# Mutating a nanobody against a winged helix-turn-helix regulator

The target is a winged helix-turn-helix transcriptional regulator from an uncultured Tateyamaria species.

Target sequence: MARITMSLSAQALARLTCSLTGVRLPRKTVCSALTPSFAKVCPSRQFFARSAEKWTLLAIVALADGSERFCALRRRLDGVTQKMLTQTLRKLEADGLVHREPFDEMPLRVEYSLTDRGADLLPHIRALKVWAEVNYPEG

Starting nanobody, numbered sequentially along the chain: QVQLVESGGGLVQPGRSLRLSCAASGYTITDDLIAWYRQAPGKQRELVASILPSGSTNYADSVKGRFTISRDNGKNTVYLQMNSLKPEDTAVYYCNVPEIDYWGQGTQVTVSS

Structure prediction before any mutation:
């Protein structure tokens, strides 16, 4: 009886300490060891929400072969608007998956590339893409 | 859609100052590489000044010490302060966002006595 309630109390306490103080439990411990990864604060849920945005995963794949300029990415991503590509790339930069490098020597330009974290993510995205090419109907 | 609107040009006497503005809409330029170019009649367009996202600036030799590029994060606007103007500064001045290869329509600056 008492031992079962101890695990539920630990989960509740871990969430409270994560959100209430400057001393935080690691998100991985809270989300993988104590609770399902459906909690709003869990990195997996936040990543899935970001990945559901139309261009996020496609932009990462478009950078797989090296750095690219904005206009080259826009041409490769059929149907993307300037506004949507800008928003996508800025979010990816903020997440640490893409690096944005401005060059103030001629020719003035900005290039995008994958960070080490973005490159680590790429094989997982490719696996999803392969699955989709086999299993989803042609659009 | 992206729009860049330059303003602040005009006719001035040598030795005077002008402040050019480049206001953007449809695109946020406050964290971007932004440049000012100028083109005098019969000449190629030349880089005047640039500002990096970090705030670091670069200037053409012909304008160093006289011109200052700056930005206002709250107004999505980049400025070119042009002091001690000379007749050779006469040109159409353009704001440019290199990332998306977009140009404003330009503003005329004429320096003459």
């Amino acid at each position: 009886m008492a031992r079962i309630t101890m695990s539920l109390s630990a989960q509740a306490l871990a969430r409270l300490t994560c959100s209430l103080t400057g001393v935080r439990l690691p998100r991985k411990t809270v989300c993988s060891a104590l609770t399902p990864s459906f909690a709003k604060v869990c990195p997996s849920r936040q990543f899935f929400a970001r990945s559901a945005e139309k261009w996020t995963l496609l932009a990462i794949v478009a950078l797989a072969d090296g750095s690219e300029r904005f206009c080259a990415l826009r041409r490769r991503l059929d149907g993307v608007t300037q506004k949507m590509l800008t928003q996508t790339l800025r979010k990816l930069e903020a997440d640490g998956l893409v690096h944005r490098e401005p060059f103030d020597e001629m020719p003035l330009r900005v290039e995008y590339s994958l960070t080490d974290r973005g490159a680590d993510l790429l094989p997982h995205i490719r696996a999803l893409k392969v699955w989709a090419e086999v299993n989803y109907p042609e659009g | 859609q992206v729009q860049l609107v330059e303003s602040g040009g005009g006719l001035v006497q040598p030795g005077r100052s002008l402040r050019l503005s480049c206001a953007a809409s449809g695109y946020t330029i406050t964290d971007d590489l932004i440049a000012w170019y100028r083109q005098a009649p019969g000449k190629q367009r030349e880089l005047v000044a640039s500002i990096l996202p970090s705030g670091s600036t670069n200037y053409a030799d012909s304008v160093k010490g006289r011109f200052t590029i700056s930005r206002d994060n709250g107004k999505n606007t980049v400025y070119l302060q042009m002091n001690s103007l000379k007749p050779e500064d006469t040109a159409v001045y353009y704001c440019n966002v290199p990332e998306i290869d977009y140009w404003g329509q330009g503003t005329q600056v004429t320096v003459s006595s």

Nothing here is measured: every structure and every effect on binding is a computed prediction.

## Mutant 1: aspartate in place of Thr28, lysine in place of Pro53

The binder receives aspartate in place of Thr28 and lysine in place of Pro53. What follows is a large impairment of predicted binding. In the starting design, our first baseline, the backbone of Thr28 in CDR1 hydrogen-bonds to target Arg90, and Pro53 in CDR2 rests against target Pro102. The mutant cannot be placed reliably, so neither mutation can be singled out.

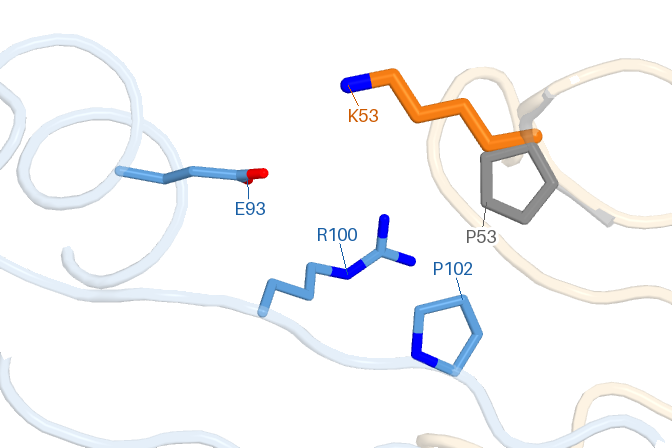
Lysine (orange) in place of Pro53 (gray), overlaid on the baseline pose, with target Glu93, Arg100 and Pro102 in blue. Only one of the repeated predictions is pictured each time, with dashes for its possible hydrogen bonds; the description keeps to bonds found in a majority of the models.

## Mutant 2: asparagine in place of Pro98

CDR3 is altered by asparagine in place of Pro98, and the predicted grip is greatly loosened. Proline lies against target Leu108, whereas the mutant has no dependable pose. A polar amide may be a poor partner for that hydrophobic side chain.

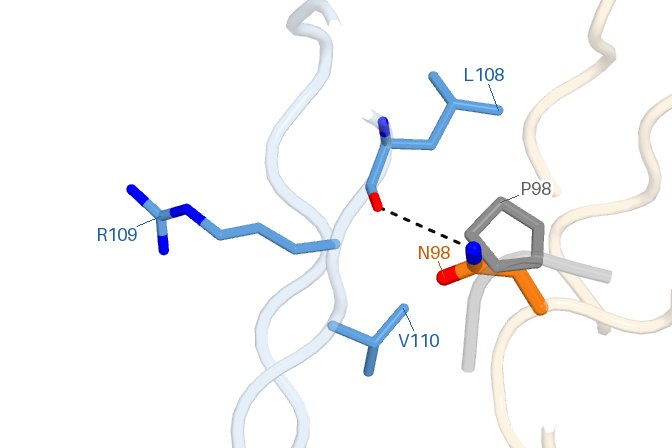
Asparagine in place of Pro98, with target Leu108, Arg109 and Val110.

## Mutant 3: valine in place of Pro98

With valine in place of Pro98, the nanobody seems, by prediction, to bind more strongly than the baseline. Valine keeps the contact with target Leu108 and also reaches target Arg109, suggesting that a branched, nonpolar side chain fills this space better. Val98 is carried forward.

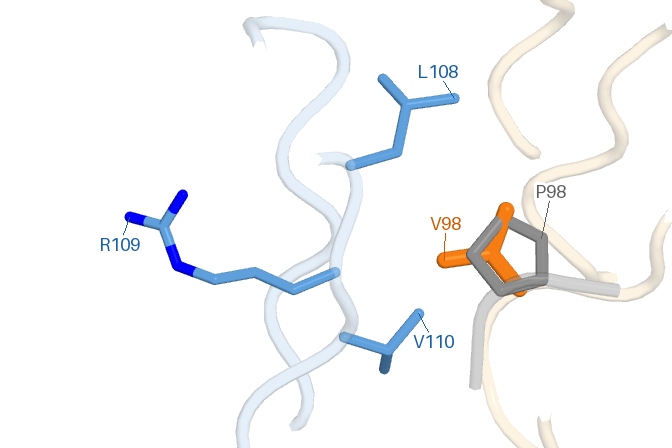
Valine in place of Pro98, with target Leu108, Arg109 and Val110.

## Mutant 4: asparagine in place of Gly26

Asparagine in place of Gly26 reads as a non-event for predicted binding. Neither residue at this CDR1 position makes lasting contact with the target. Neighbouring Tyr27 loses its hydrogen bond to target Arg90, apparently at little cost. The baseline keeps glycine.

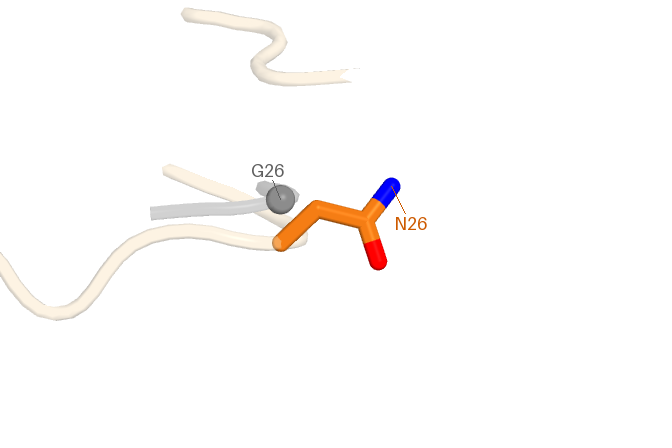
Asparagine in place of Gly26, with no target residue near enough to draw.

## Mutant 5: proline in place of Glu99

The mutant with proline in place of Glu99 is predicted to bind far worse. In the baseline, this CDR3 glutamate lies against target Phe70, Val110 and Tyr112, hydrogen-bonds to that tyrosine, and forms salt bridges with target Arg90 and Arg100. Proline has neither the charge nor the reach for this, which probably explains why no convincing complex emerges.

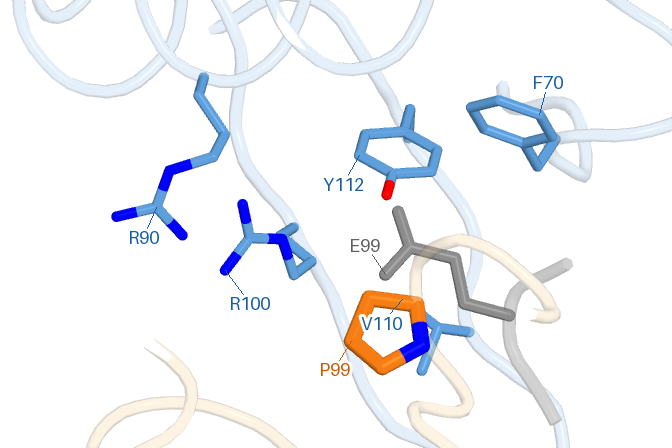
Proline in place of Glu99, with target Phe70, Arg90, Arg100, Val110 and Tyr112.

## Mutant 6: isoleucine in place of Tyr27, asparagine in place of Leu33

Introduce isoleucine in place of Tyr27 and asparagine in place of Leu33, both in CDR1, and you get a steep decline in predicted binding. In the baseline, Tyr27 hydrogen-bonds to target Arg90, and Leu33 touches target Pro102 and Asp104. Losing the leucine's nonpolar surface could matter, but the new pose is uncertain and either mutation may be responsible.

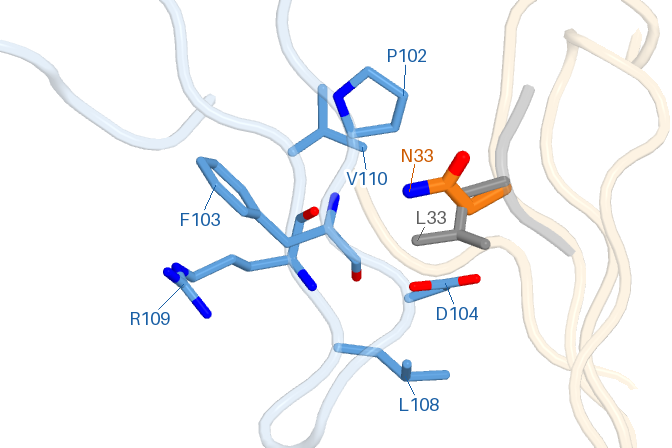
Asparagine in place of Leu33, overlaid on the baseline pose, near target Pro102, Asp104 and Leu108.

## Mutant 7: tryptophan in place of Ile100

CDR3 receives tryptophan in place of Ile100, and a severe impairment of computed binding follows. Isoleucine touches target Phe70; tryptophan also reaches target Gln82 and Thr86, and binder Tyr102 gains a hydrogen bond to that glutamine. However, binder Tyr27 and Asp32 lose their links to target Arg90, and binder Glu99 leaves Phe70. The bulky ring seems to win contacts at other residues' expense.

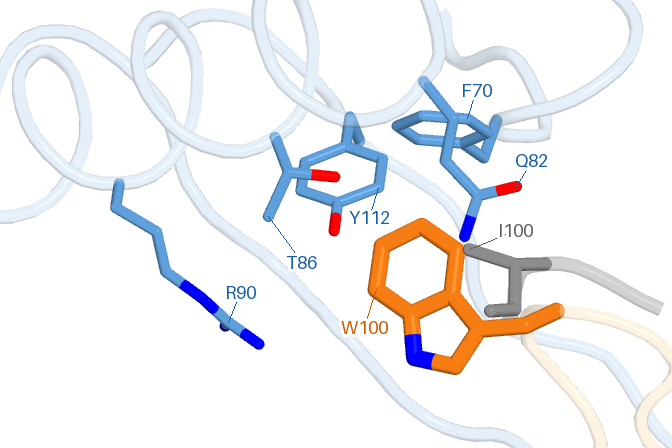
Tryptophan in place of Ile100, with target Phe70, Gln82, Thr86 and Arg90.

## Mutant 8: asparagine in place of Ser50, arginine in place of Asn58

CDR2 is altered by asparagine in place of Ser50 and arginine in place of Asn58. The predicted grip stays about as it was. Both old residues only graze target Asp104, with Ser50 also brushing target Leu108. Now Asn50 rests on Leu108, while Arg58 lies against Asp104, forming a salt bridge and a hydrogen bond to its backbone. The cost of taking polar groups out of water may cancel these gains. Neither mutation is kept.

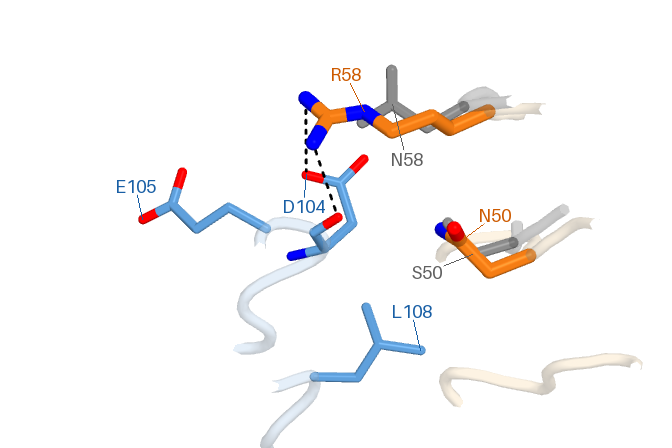
Asparagine in place of Ser50 and arginine in place of Asn58, with target Asp104, Glu105 and Leu108.

## Mutant 9: serine in place of Leu52, tyrosine in place of Ser54

With serine in place of Leu52 and tyrosine in place of Ser54, modelled binding appears much weaker than the baseline's. In CDR2, Leu52 covers target Pro102 and Asp104, while Ser54 has no regular partner. The mutant finds no reliable pose, perhaps because serine cannot replace leucine's packing, although the added tyrosine could also interfere.

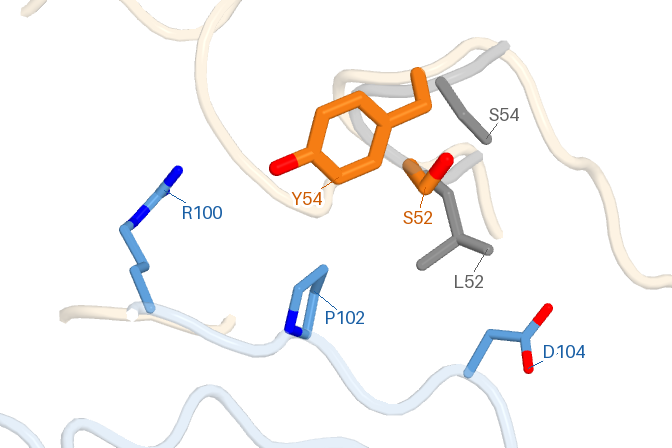
Serine in place of Leu52 and tyrosine in place of Ser54, overlaid on the baseline pose, with target Arg100, Pro102 and Asp104.

## Mutant 10: arginine in place of Tyr27, lysine in place of Pro53

Arginine in place of Tyr27 with lysine in place of Pro53 amounts to a gain for predicted binding. Position 27 trades a hydrogen bond to target Arg90 for one to target Thr86, bringing its positive charge near that of Arg90. Lys53 gives up proline's contact with target Pro102, which binder Leu33 also leaves. Salt bridges from binder Asp32 to target Arg100 and from binder Glu99 to target Arg90 disappear. The contacts do not explain the gain. Both mutations enter the baseline.

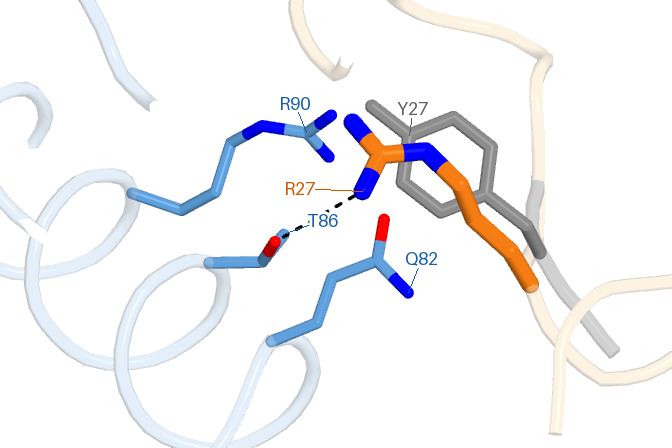
Arginine in place of Tyr27, with target Gln82, Thr86 and Arg90.

## Mutant 11: tyrosine in place of Asn58 and of Glu99

The mutant with tyrosine in place of both Asn58 and Glu99 is expected to bind far worse. In the current baseline, Asn58 hydrogen-bonds to the side chain and backbone of target Asp104, and Glu99 still pairs with target Arg100. The mutant's placement is unresolved. Large neutral rings may disrupt either polar site.

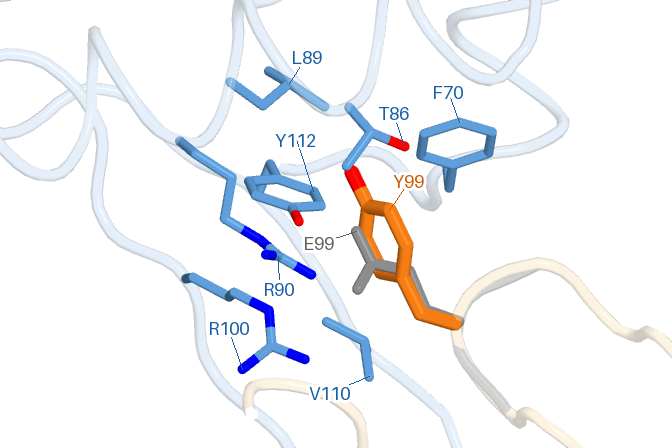
Tyrosine in place of Glu99, overlaid on the baseline pose, near target Phe70, Arg100, Val110 and Tyr112.

## Mutant 12: glutamate in place of Asp101

Put glutamate in place of Asp101 in CDR3 and you get an improvement in predicted binding. Aspartate scarcely reaches target Cys71, whereas glutamate settles against it. Since the charge is unchanged, the extra methylene group's reach is the likely benefit. Glu101 joins the baseline.

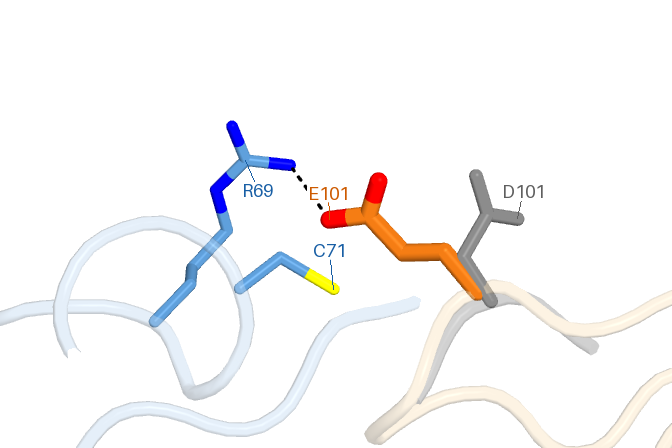
Glutamate in place of Asp101, with target Arg69 and Cys71.

## Mutant 13: tyrosine in place of Arg27

The binder regains tyrosine in place of Arg27. What follows is a large predicted impairment. The hydrogen bond to target Thr86 gives way to contact with target Gln82. Binder Asp32 gains a salt bridge to target Arg90, but binder Glu99 comes off target Phe70. This single reversal shows that Arg27 matters in this baseline, despite the like charge nearby.

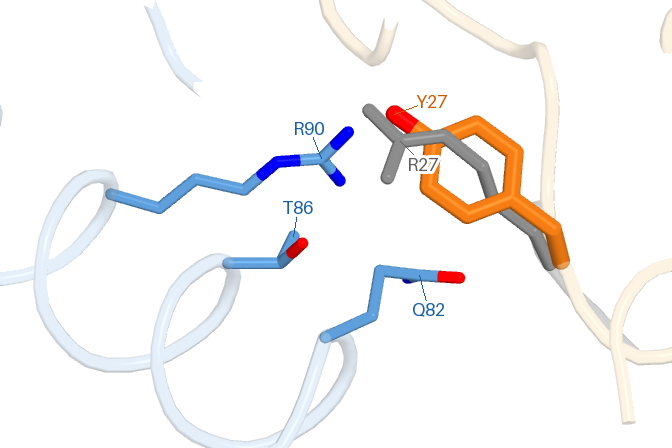
Tyrosine in place of Arg27, with target Gln82, Thr86 and Arg90.

## Mutant 14: alanine in place of Val98, aspartate in place of Glu99

CDR3 is altered by alanine in place of Val98 and aspartate in place of Glu99, and the modelled grip loosens sharply. Alanine loses target Leu108 and only skims target Arg109 and Val110. Aspartate keeps the salt bridge to target Arg100 and the contact with Val110, but misses target Phe70 and Tyr112. New contacts from binder Leu33 to target Leu108 and binder Glu101 to target Arg69 do not compensate. One or both side chains are probably too short.

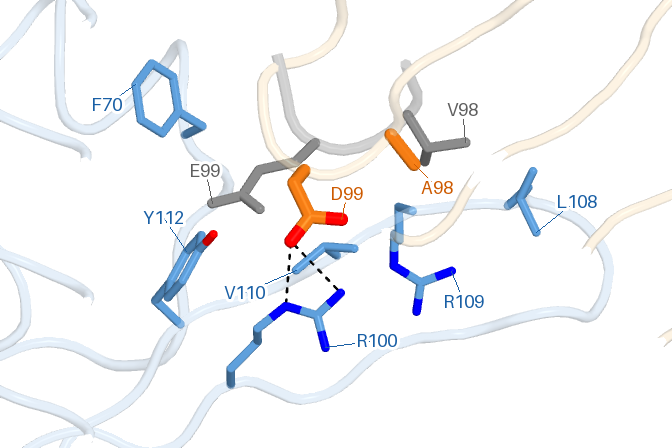
Alanine in place of Val98 and aspartate in place of Glu99, near target Phe70, Arg100, Leu108 and Tyr112.

## Mutant 15: isoleucine in place of Asp32, aspartate in place of Ile100

With isoleucine in place of Asp32 and aspartate in place of Ile100, predicted binding looks far weaker than the baseline's. Asp32 in CDR1 only brushes target Arg100, while Ile100 sits against target Phe70 and Gln82. A charge beside the phenylalanine ring is plausibly costly, but paired mutations and an unreliable pose leave the cause open.

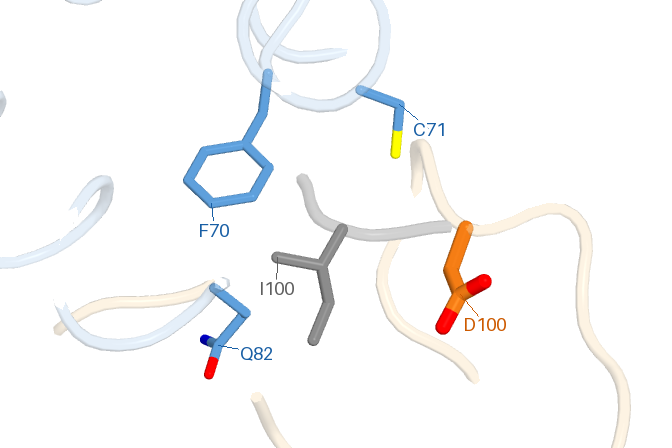
Aspartate in place of Ile100, overlaid on the baseline pose, with target Phe70, Cys71 and Gln82.

## Mutant 16: valine in place of Leu52, serine in place of Asn58

Valine in place of Leu52 with serine in place of Asn58 counts as a loss for predicted binding. Valine keeps target Asp104 but loses target Pro102, and serine lacks asparagine's hydrogen bonds to Asp104. Binder Asp32 and Glu99 gain salt bridges to target Arg90, which apparently cannot offset the shorter reach of CDR2.

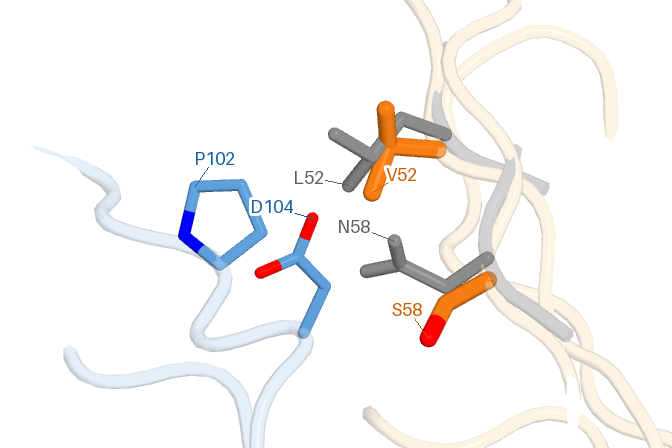
Valine in place of Leu52 and serine in place of Asn58, with target Pro102 and Asp104.

## Mutant 17: histidine in place of Leu52, methionine in place of Ile100

The mutant with histidine in place of Leu52 and methionine in place of Ile100 is computed to bind much worse. Histidine still touches target Pro102 and now hydrogen-bonds to target Asp104. Methionine keeps target Phe70 and Gln82, and binder Arg27 gains a hydrogen bond to the latter. The harm may be indirect: binder Asn58 loses its bond to the Asp104 backbone, and binder Glu99 leaves Phe70.

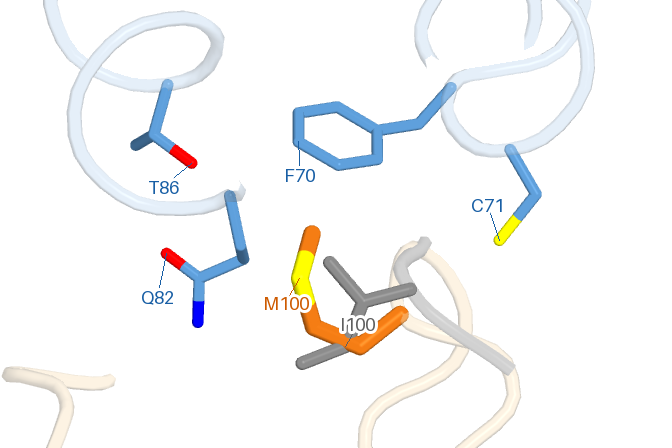
Methionine in place of Ile100, with target Phe70, Cys71, Gln82 and Thr86.

## The resulting design

The best design is mutant 12, which carries Arg27, Lys53, Val98 and Glu101. Its interface is confidently modelled, and it is predicted to bind far better than the starting nanobody.

Final sequence: QVQLVESGGGLVQPGRSLRLSCAASGRTITDDLIAWYRQAPGKQRELVASILKSGSTNYADSVKGRFTISRDNGKNTVYLQMNSLKPEDTAVYYCNVVEIEYWGQGTQVTVSS

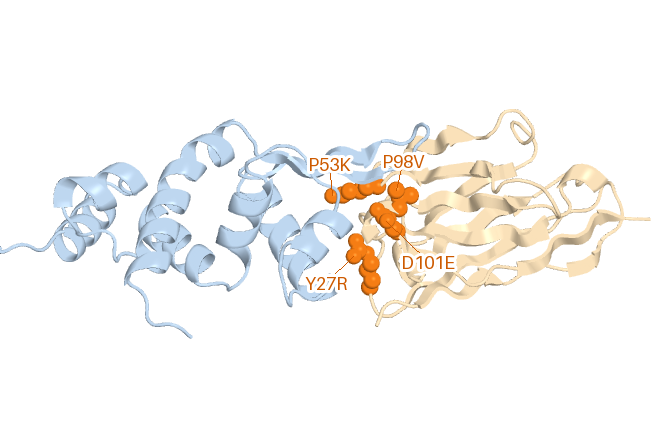
The final complex, with the target pale blue, the binder pale orange and the side chains that differ from the start as orange spheres.

## What this target wants from a binder

The predictions favor a closely fitted CDR3. At its centre, Glu99 pairs with target Arg100, hydrogen-bonds to target Tyr112 and lies against target Phe70 and Val110. Around it, they favor nonpolar valine at 98 against target Leu108 and Arg109, isoleucine at 100 against target Phe70 and Gln82, and glutamate at 101, long enough to reach target Cys71.

In CDR1, they prefer arginine at 27, bonded to target Thr86, while binder Asp31 makes a backbone hydrogen bond to target Arg100. In CDR2, the favored design has leucine at 52 over target Pro102 and Asp104, and a hydrogen-bond donor at 58 that reaches Asp104. Framework Tyr37 and Leu47 cover target Leu108, with Leu47 also on target Met106, although neither is varied. Binder Lys53 has no demonstrated benefit of its own.

The predictions argue against asparagine at binder position 98, tryptophan at 100 and replacing Glu99. Shortening Leu52 also looks risky, though it is only tried alongside other mutations. Every mutant seen to pull Glu99 off target Phe70 fares far worse, even with new contacts elsewhere, so judge an added contact by what it displaces.